# Reworking a Helical Minibinder Against a PDZ Domain

The target is a bacterial PDZ domain-containing protein.

Target sequence: MPESLIVRQVKPGSPADIAGVMETDCLVEFCGVEVRDVAHLIELQRQHERDSEVTWVFHTSNGVFVAVGSGRKTVVAPPGSIGVTFK

Starting binder sequence: LSEKELEELIRAFIKEQHRILRRWAAAGEMSFDEFIKMAAKNMSDEEINFVKFIVNNWDEVEKLAKEEIGEENVEKFKRFLEGLIKARQ

Modelled complex:
Amino acid sequence: MPESLIVRQVKPGSPADIAGVMETDCLVEFCGVEVRDVAHLIELQRQHERDSEVTWVFHTSNGVFVAVGSGRKTVVAPPGSIGVTFK
Amino acid sequence: LSEKELEELIRAFIKEQHRILRRWAAAGEMSFDEFIKMAAKNMSDEEINFVKFIVNNWDEVEKLAKEEIGEENVEKFKRFLEGLIKARQ
Repeated sequence: MPESLIVRQVKPGSPADIAGVMETDCLVEFCGVEVRDVAHLIELQRQHERDSEVTWVFHTSNGVFVAVGSGRKTVVAPPGSIGVTFK
Repeated sequence: LSEKELEELIRAFIKEQHRILRRWAAAGEMSFDEFIKMAAKNMSDEEINFVKFIVNNWDEVEKLAKEEIGEENVEKFKRFLEGLIKARQ
């Protein structure tokens, strides 16, 4: 696994919070591209800043999402912040 | 899954979805319709299929929902799940 972008905090009421992203989830993809590190994420965000929507994919160990699905949690949002900080 | 394991999964799923609904309600940053559309976009096919399973078996699931989230919350919660299904059509 590439260097993990582990979620530190999720702002209450944010797109990430409403999608069920939790502390300790790991960002793995942005707009279909595997994210290697923070610098790569920043570059991907700049590349997609004029899109109408972007897609964030997190890997989660939350048992409900693992048991029901693939352990992936998706956030579809306009470009910009989804309310997460990384460790 | 055993019948007991399926019940525990249903309870856990209800609890988690209700937590998300409560977080939206507390934040007050978007309408219910906007929230439903965003929540539906974020769900995987597997998750929405599980929502459909819950709704299709609601007569049996309702008891579990009352236990997990309280009787006063059950009607709005069911409408939320139905909204997710409709938004994904």

Both the structures and the binding effects described here, however plausible, are computed predictions; none of them was measured.

## Helices 1 and 3 Against Gly13, Phe65 and Asp17

Step 1 combined Ala27Ser + Glu47Asn. In the starting design, the binder's Ala27, near the end of helix 1, only grazed the target's Gly13. Glu47, in helix 3, lay against the target's Phe65 and Val68. Relative to the running best, which was still the starting design, the pair was predicted to be strongly detrimental to binding the target. The model found no dependable placement for the altered binder, so no new contacts could be read. Asparagine is shorter than glutamate and carries no charge, which may have mattered at position 47, but the pair could not show which mutation did the harm. The starting design was kept.

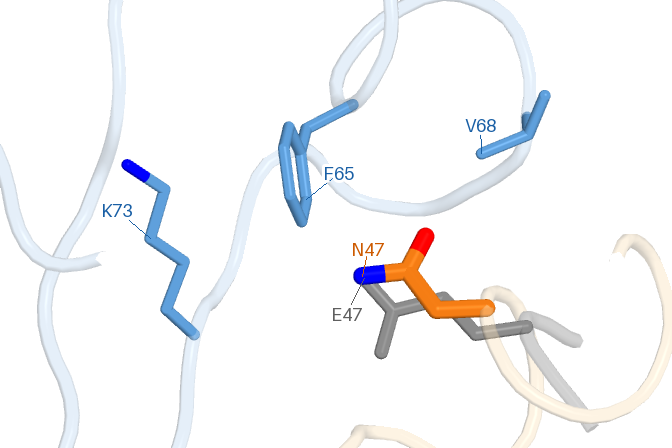
Close-up of Glu47Asn, with the old side chain in gray, the new one in orange, and the target's Phe65, Val68 and Lys73 in blue. The close-ups each come from a single predicted structure, whose polar contacts are dashed; a bond that most other predictions lack is treated as absent in the text.

Step 2 combined Glu16His + Lys41Arg + Ile54Met. Glu16, in helix 1, rested on the target's Phe65. Lys41, in helix 2, formed a salt bridge with the target's Glu53 and covered Val76. Ile54, in helix 3, had no steady contact with the target. With these mutations made, recognition of the target was expected to deteriorate plainly. Yet His16 still met Phe65, and Arg41 kept both the salt bridge and the Val76 contact. The visible loss was elsewhere, where the binder's Ile20 came away from the target's Gly20. The contacts did not explain the result well, and the starting design remained the running best.

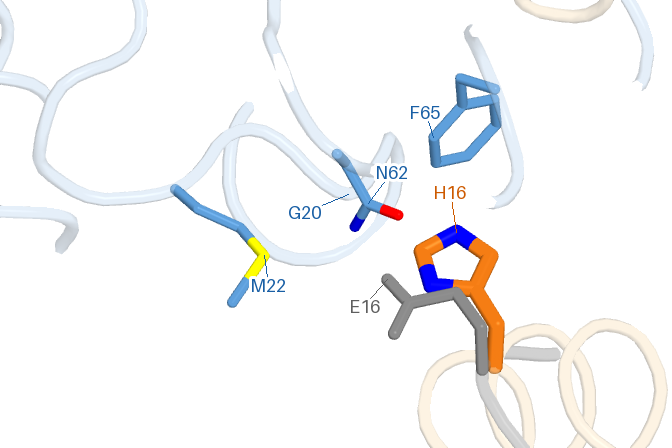
Close-up of Glu16His beside the target's Gly20, Met22, Asn62 and Phe65.

Step 3 was Arg23Leu alone. Arg23, in helix 1, packed against the target's Asp17 and formed a salt bridge with it. Engagement of the target by the Arg23Leu variant waned sharply in the prediction, and no reliable arrangement of the complex emerged. Leucine can fill space but cannot pair with a negative charge, so the loss of the partner for Asp17 is the likely reason. The mutation was not carried forward.

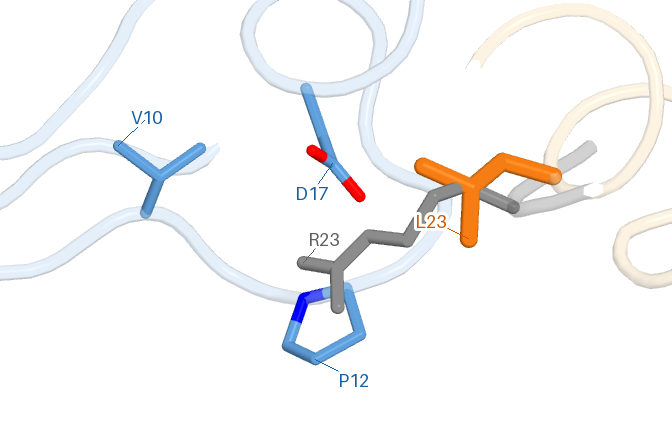
Close-up of Arg23Leu near the target's Val10, Pro12 and Asp17.

## Helix 2 Beside Pro15, Ile18 and Glu53

Step 4 combined Glu16His + Met38Tyr + Lys41Arg, so two mutations from step 2 returned with a new partner. Met38, in helix 2, packed on the target's Pro15 and Ile18; Glu16 and Lys41 had the contacts already described. Of the two, the running best and the triple variant, the better predicted binder of the target was plainly the variant. Tyr38 kept Pro15 and Ile18, added Ala19, and made a side-chain hydrogen bond to the backbone of Pro15. His16 stayed on Phe65 and Arg41 stayed paired with Glu53, though it no longer covered Val76. Tyrosine offers both an aromatic ring and a hydroxyl, which plausibly suited this mixed surface, but the trio was never separated. All three mutations were carried forward.

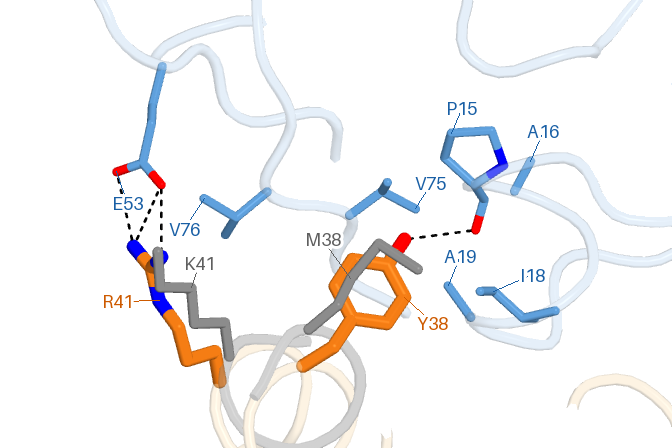
Close-up of Met38Tyr + Lys41Arg, with the target's Pro15, Ala16, Ile18, Ala19, Glu53, Val75 and Val76.

## Glu47 and Ala27 Examined Singly

Step 5 tested Glu47Asn by itself in the new background, where Glu47 of helix 3 packed on the target's Phe65. It was Glu47Asn that was being evaluated, and the resulting binder was modelled as a far looser binder of the target than the running best. Once more the complex had no trustworthy geometry. With no other mutation present, the effect belonged to position 47, and the loss of glutamate's length and charge is a reasonable inference. Glu47 was retained.

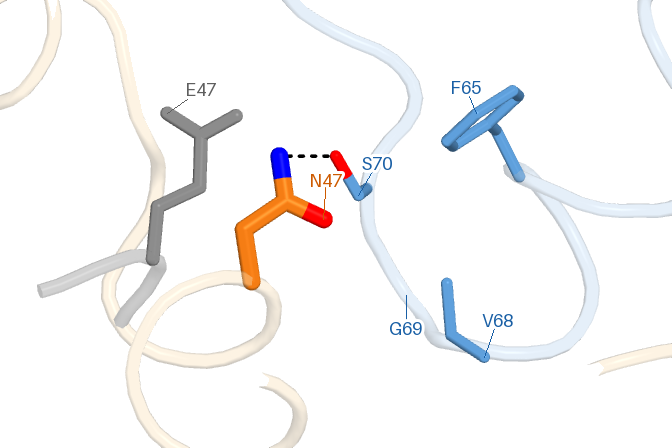
Close-up of Glu47Asn near the target's Phe65, Val68, Gly69 and Ser70.

Step 6 tested Ala27Ser by itself. Ala27, in helix 1, now packed on the target's Gly13. As a result of Ala27Ser, predicted affinity decreased greatly, and the new side chain could not be placed with confidence. Serine is only a little larger than alanine but is polar, so it may have fitted poorly against the glycine. That small contact hardly accounts for so large an effect, however, and the cause remained open. Ala27 stayed in the running best.

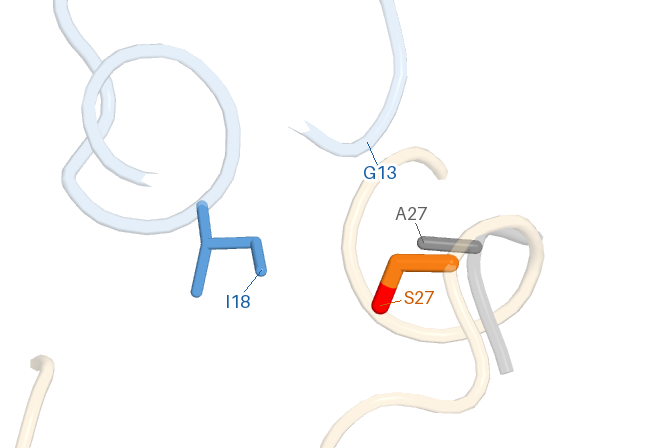
Close-up of Ala27Ser near the target's Gly13 and Ile18.

Step 7 combined Leu21Arg + Met43Leu + Glu47Asn. Leu21, in helix 1, and Met43, in the loop after helix 2, had no steady contact with the target, while Glu47 again packed on Phe65. Relative to the running best, the trio was predicted to be strongly detrimental to binding the target, with no interpretable interface. Since Glu47Asn had given a similar result alone, it may account for much of this one. The other two mutations evidently did not rescue it, but their own effects could not be read. None was carried forward.

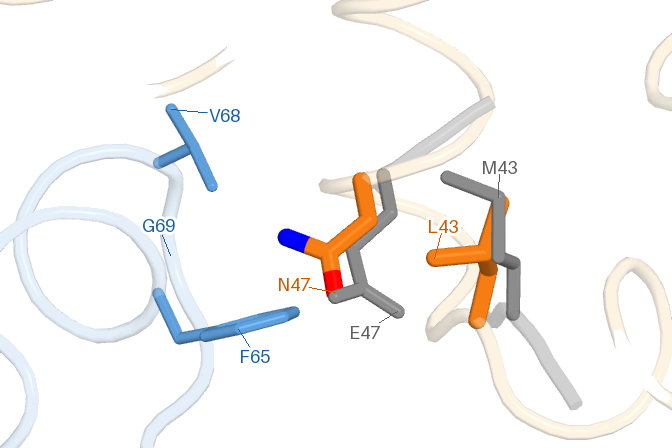
Close-up of Met43Leu + Glu47Asn, with the target's Phe65, Val68 and Gly69.

## Helix 4, Away From the Target

Step 8 was Asn73Asp, in helix 4, at a residue with no steady contact with the target. Should Asn73Asp be made, the prediction ran, recognition of the target would plainly deteriorate. Asp73 touched nothing on the target either. Elsewhere, the binder's Arg19 gained a salt bridge with the target's Asp17 but left Met22. The mutation added a negative charge, but the contacts did not show why that should weaken binding. Asn73 was kept.

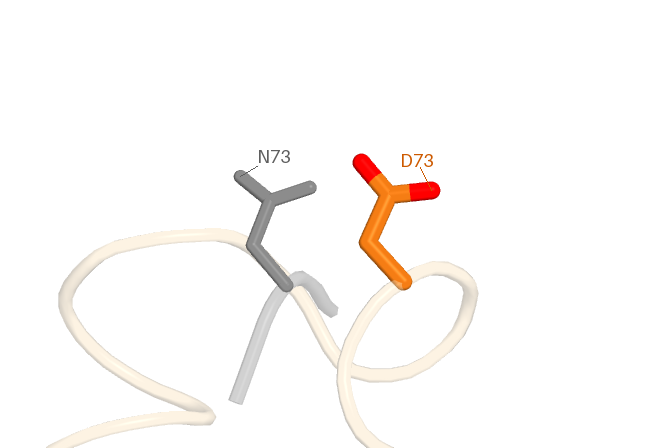
Close-up of Asn73Asp, with no target residue near enough to be drawn.

## Helix 2 and the Neighboring Loop

Step 9 combined Ala39Lys + Leu64Ile. Neither Ala39, in helix 2, nor Leu64, in helix 3, had a steady contact with the target. Engagement of the target by the double variant intensified greatly in the prediction. Lys39 packed on the target's Ile18 and made a side-chain hydrogen bond to its backbone, while Ile64 still touched nothing on the target. Elsewhere, the binder's Ile20 met Ile18 again and Arg23 reached Pro12, while Ala27 left Gly13. Lysine's long, polar-tipped chain gave it reach that alanine lacks, a likely source of the gain, although this step alone could not divide the credit. Both mutations were carried forward.

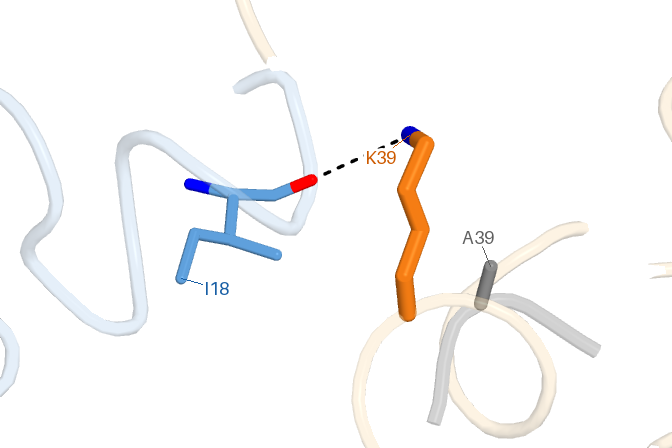
Close-up of Ala39Lys beside the target's Ile18.

Step 10 combined Glu29Arg + Glu46Ala. Glu29, in the loop after helix 1, formed a salt bridge with the target's Lys11. Glu46, in helix 3, packed on the target's Val68 and Gly69. Of the two, the running best and the double variant, the better predicted binder of the target was neither. Arg29 sat close to the like-charged Lys11, yet packed on it and on Gly13, and its side chain hydrogen-bonded to the backbone of Pro12 and Gly13. Ala46 kept only Gly69. The new hydrogen bonds may have offset the lost charge pairing. With no gain to keep, the running best stood.

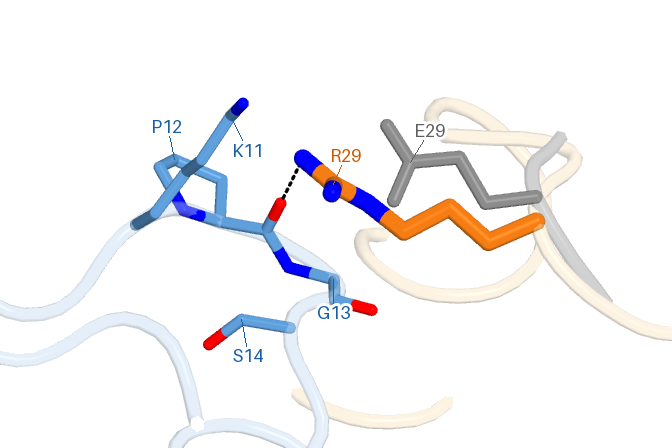
Close-up of Glu29Arg near the target's Lys11, Pro12, Gly13 and Ser14.

## Ile20, Arg41, Glu47 and Lys39

Step 11 combined Ile20Leu + Arg41Leu. Ile20, in helix 1, packed on the target's Ile18, and Arg41, in helix 2, formed the salt bridge with Glu53. It was this pair that was being evaluated, and the result was modelled as a far looser binder of the target than the running best. Leu20 shifted from Ile18 to Asp17, and Leu41 only brushed Glu53 and Val76. The binder's Lys37 took up a salt bridge with Glu53, evidently without making good the loss. Leucine cannot pair with Glu53, a likely part of the problem, but the two mutations were not separated. Neither was kept.

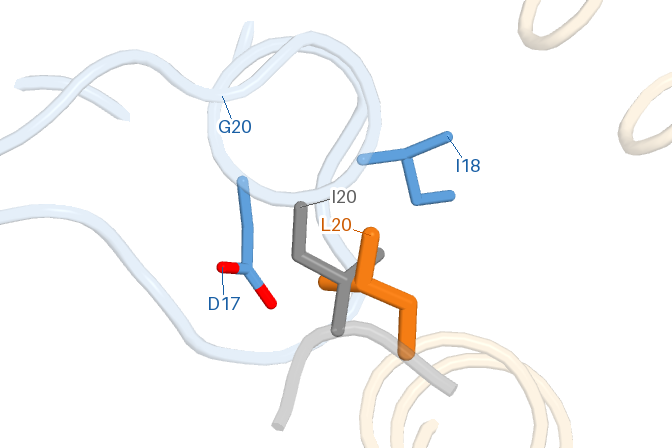
Close-up of Ile20Leu near the target's Asp17, Ile18 and Gly20.

Step 12 combined Arg41Asn + Glu47Lys. Arg41 held the target's Glu53, while Glu47 packed on Phe65 and Val68 and formed a salt bridge with Lys73. As a result of this pair, predicted affinity decreased greatly. Asn41 had no steady contact with the target, and Lys47 merely skimmed Val68. Each mutation removed a charge pairing, and Lys47 also brought a positive charge toward a lysine. Either could have contributed; their shares remained unknown. The running best was unchanged.

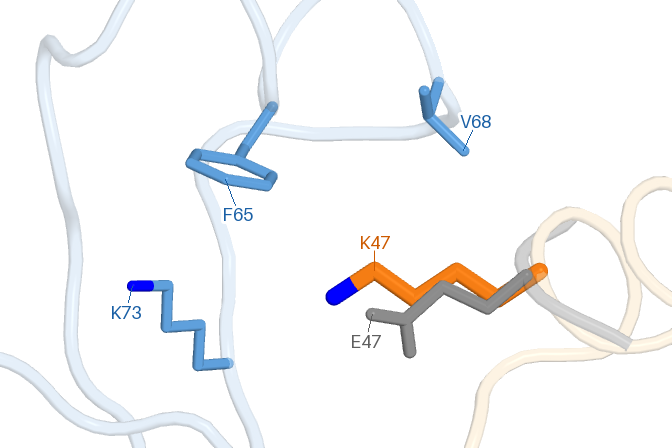
Close-up of Glu47Lys near the target's Phe65, Val68 and Lys73.

Step 13 was Lys39Ala, which returned that helix 2 position to its original residue while leaving Ile64 in place. Lys39 had packed on the target's Ile18 and hydrogen-bonded to its backbone. Relative to the running best, Lys39Ala was predicted to be strongly detrimental to binding the target. Ala39 made no steady contact, being too short to replace what lysine had supplied. This isolated Lys39 as important to the gain in step 9. The lysine stayed.

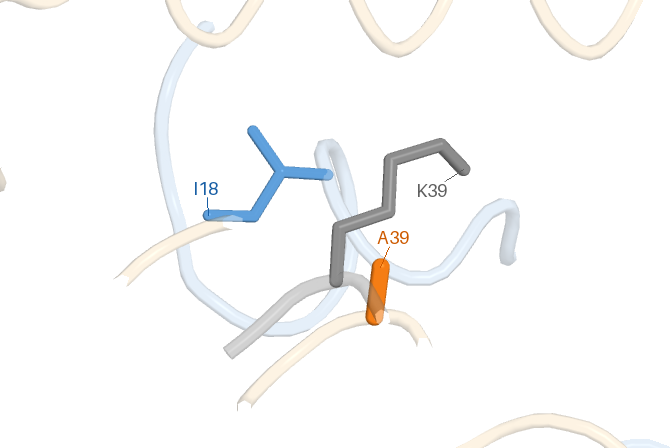
Close-up of Lys39Ala beside the target's Ile18.

## Leu9 and Arg23 Along Helix 1

Step 14 combined Leu9Phe + Arg23Met. Leu9 packed on the target's Ala67 and Val68, and Arg23 on Pro12 and Asp17, with its salt bridge to Asp17. With both mutations made, recognition of the target was expected to deteriorate severely. Phe9 kept Ala67 but lost Val68, and Met23 had only weak contacts with Pro12, Gly13 and Asp17. Like leucine in step 3, methionine cannot pair with Asp17, which probably contributed, though Leu9Phe may have done so too. Neither mutation was carried forward.

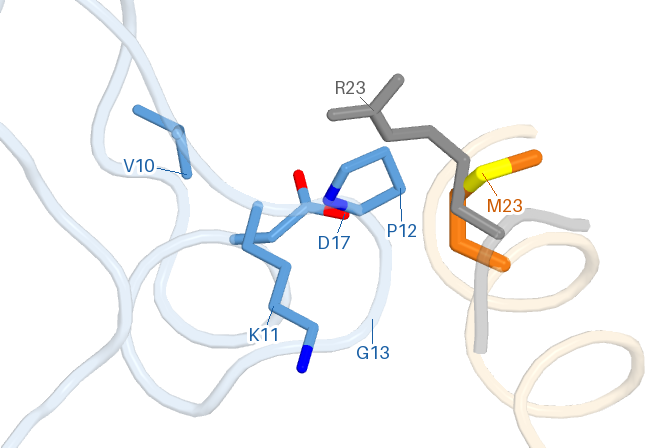
Close-up of Arg23Met near the target's Val10, Lys11, Pro12, Gly13 and Asp17.

## Position 42 Beside Ala19 and Val76

Step 15 was Asn42Val, in helix 2. Asn42 packed on the target's Val75 and made a side-chain hydrogen bond to the backbone of Val76. Engagement of the target by the Asn42Val variant was predicted to intensify plainly. Val42 packed on Ala19 and Val76, and the binder's Tyr38 now hydrogen-bonded to the backbone of Val76 instead of that of Pro15. His16 also reached Gly20 and Met22. A nonpolar side chain probably suited these nonpolar neighbors better than an amide did. Val42 was carried forward.

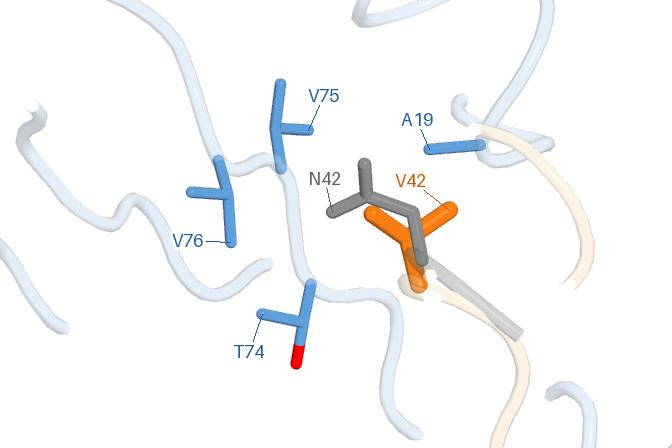
Close-up of Asn42Val near the target's Ala19, Thr74, Val75 and Val76.

## The Inner Face of Helix 1

Step 16 combined Phe13Ser + His16Tyr + Ile20Val. Phe13 packed on the target's Val68, His16 on Gly20, Met22 and Phe65, and Ile20 on Ile18. Of the two, the running best and the triple variant, the better predicted binder of the target was plainly the running best. Ser13 barely reached Val64, Tyr16 lost Met22, and Val20 made only slight contact with Asp17 and Ile18. Serine and valine are smaller than the residues they replaced, so lost nonpolar contact is a likely cause, but no single mutation could be blamed. All three were set aside.

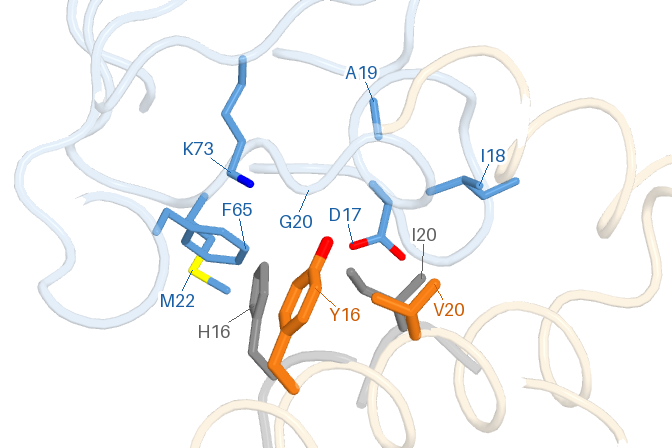
Close-up of His16Tyr + Ile20Val, with the target's Asp17, Ile18, Ala19, Gly20, Met22, Phe65 and Lys73.

## The Assembled Complex

The overall best was the design reached in step 15, predicted to bind far better than the starting design. It carried Glu16His + Met38Tyr + Ala39Lys + Lys41Arg + Asn42Val + Leu64Ile.

Final binder sequence: LSEKELEELIRAFIKHQHRILRRWAAAGEMSFDEFIKYKARVMSDEEINFVKFIVNNWDEVEKIAKEEIGEENVEKFKRFLEGLIKARQ

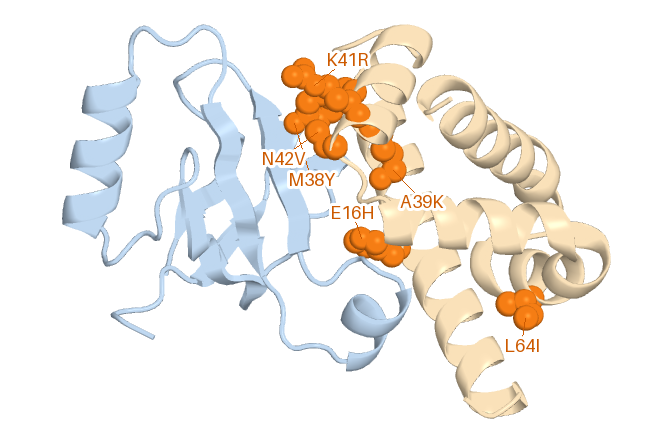
The whole final complex, with the target in pale blue, the binder in pale orange, and the side chains that differ from the start as orange spheres.

## What This Target Wants From a Binder

The predictions favored a positive charge at position 23, facing the target's Asp17: leucine failed there alone, and methionine failed alongside another mutation. They likewise favored a basic residue at 41 to pair with Glu53, since leucine and asparagine appeared only in weakened combinations. Glutamate suited position 47, near Phe65, Val68 and Ser70; asparagine was harmful alone, and lysine was part of a harmful pair.

In helix 2, the clearest lessons were Lys39, whose removal undid much of the predicted binding, and Val42, which improved it alone. Tyr38 looked favorable beside Pro15 and Ile18, but it arrived with two other mutations.

Along helix 1, the predictions favored keeping Leu9, Phe13 and Ile20 as nonpolar contacts and His16 near Phe65, although their replacements were tested only in combinations. Ala27 was best left small and nonpolar, for reasons the contacts did not settle. Position 29 appeared more tolerant, again with a second mutation present.

The things to avoid, then, were stripping charge from positions 23, 41 and 47, and trimming Lys39. Residues far from the target also deserved caution: Asn73Asp was predicted to weaken binding without touching the target at all.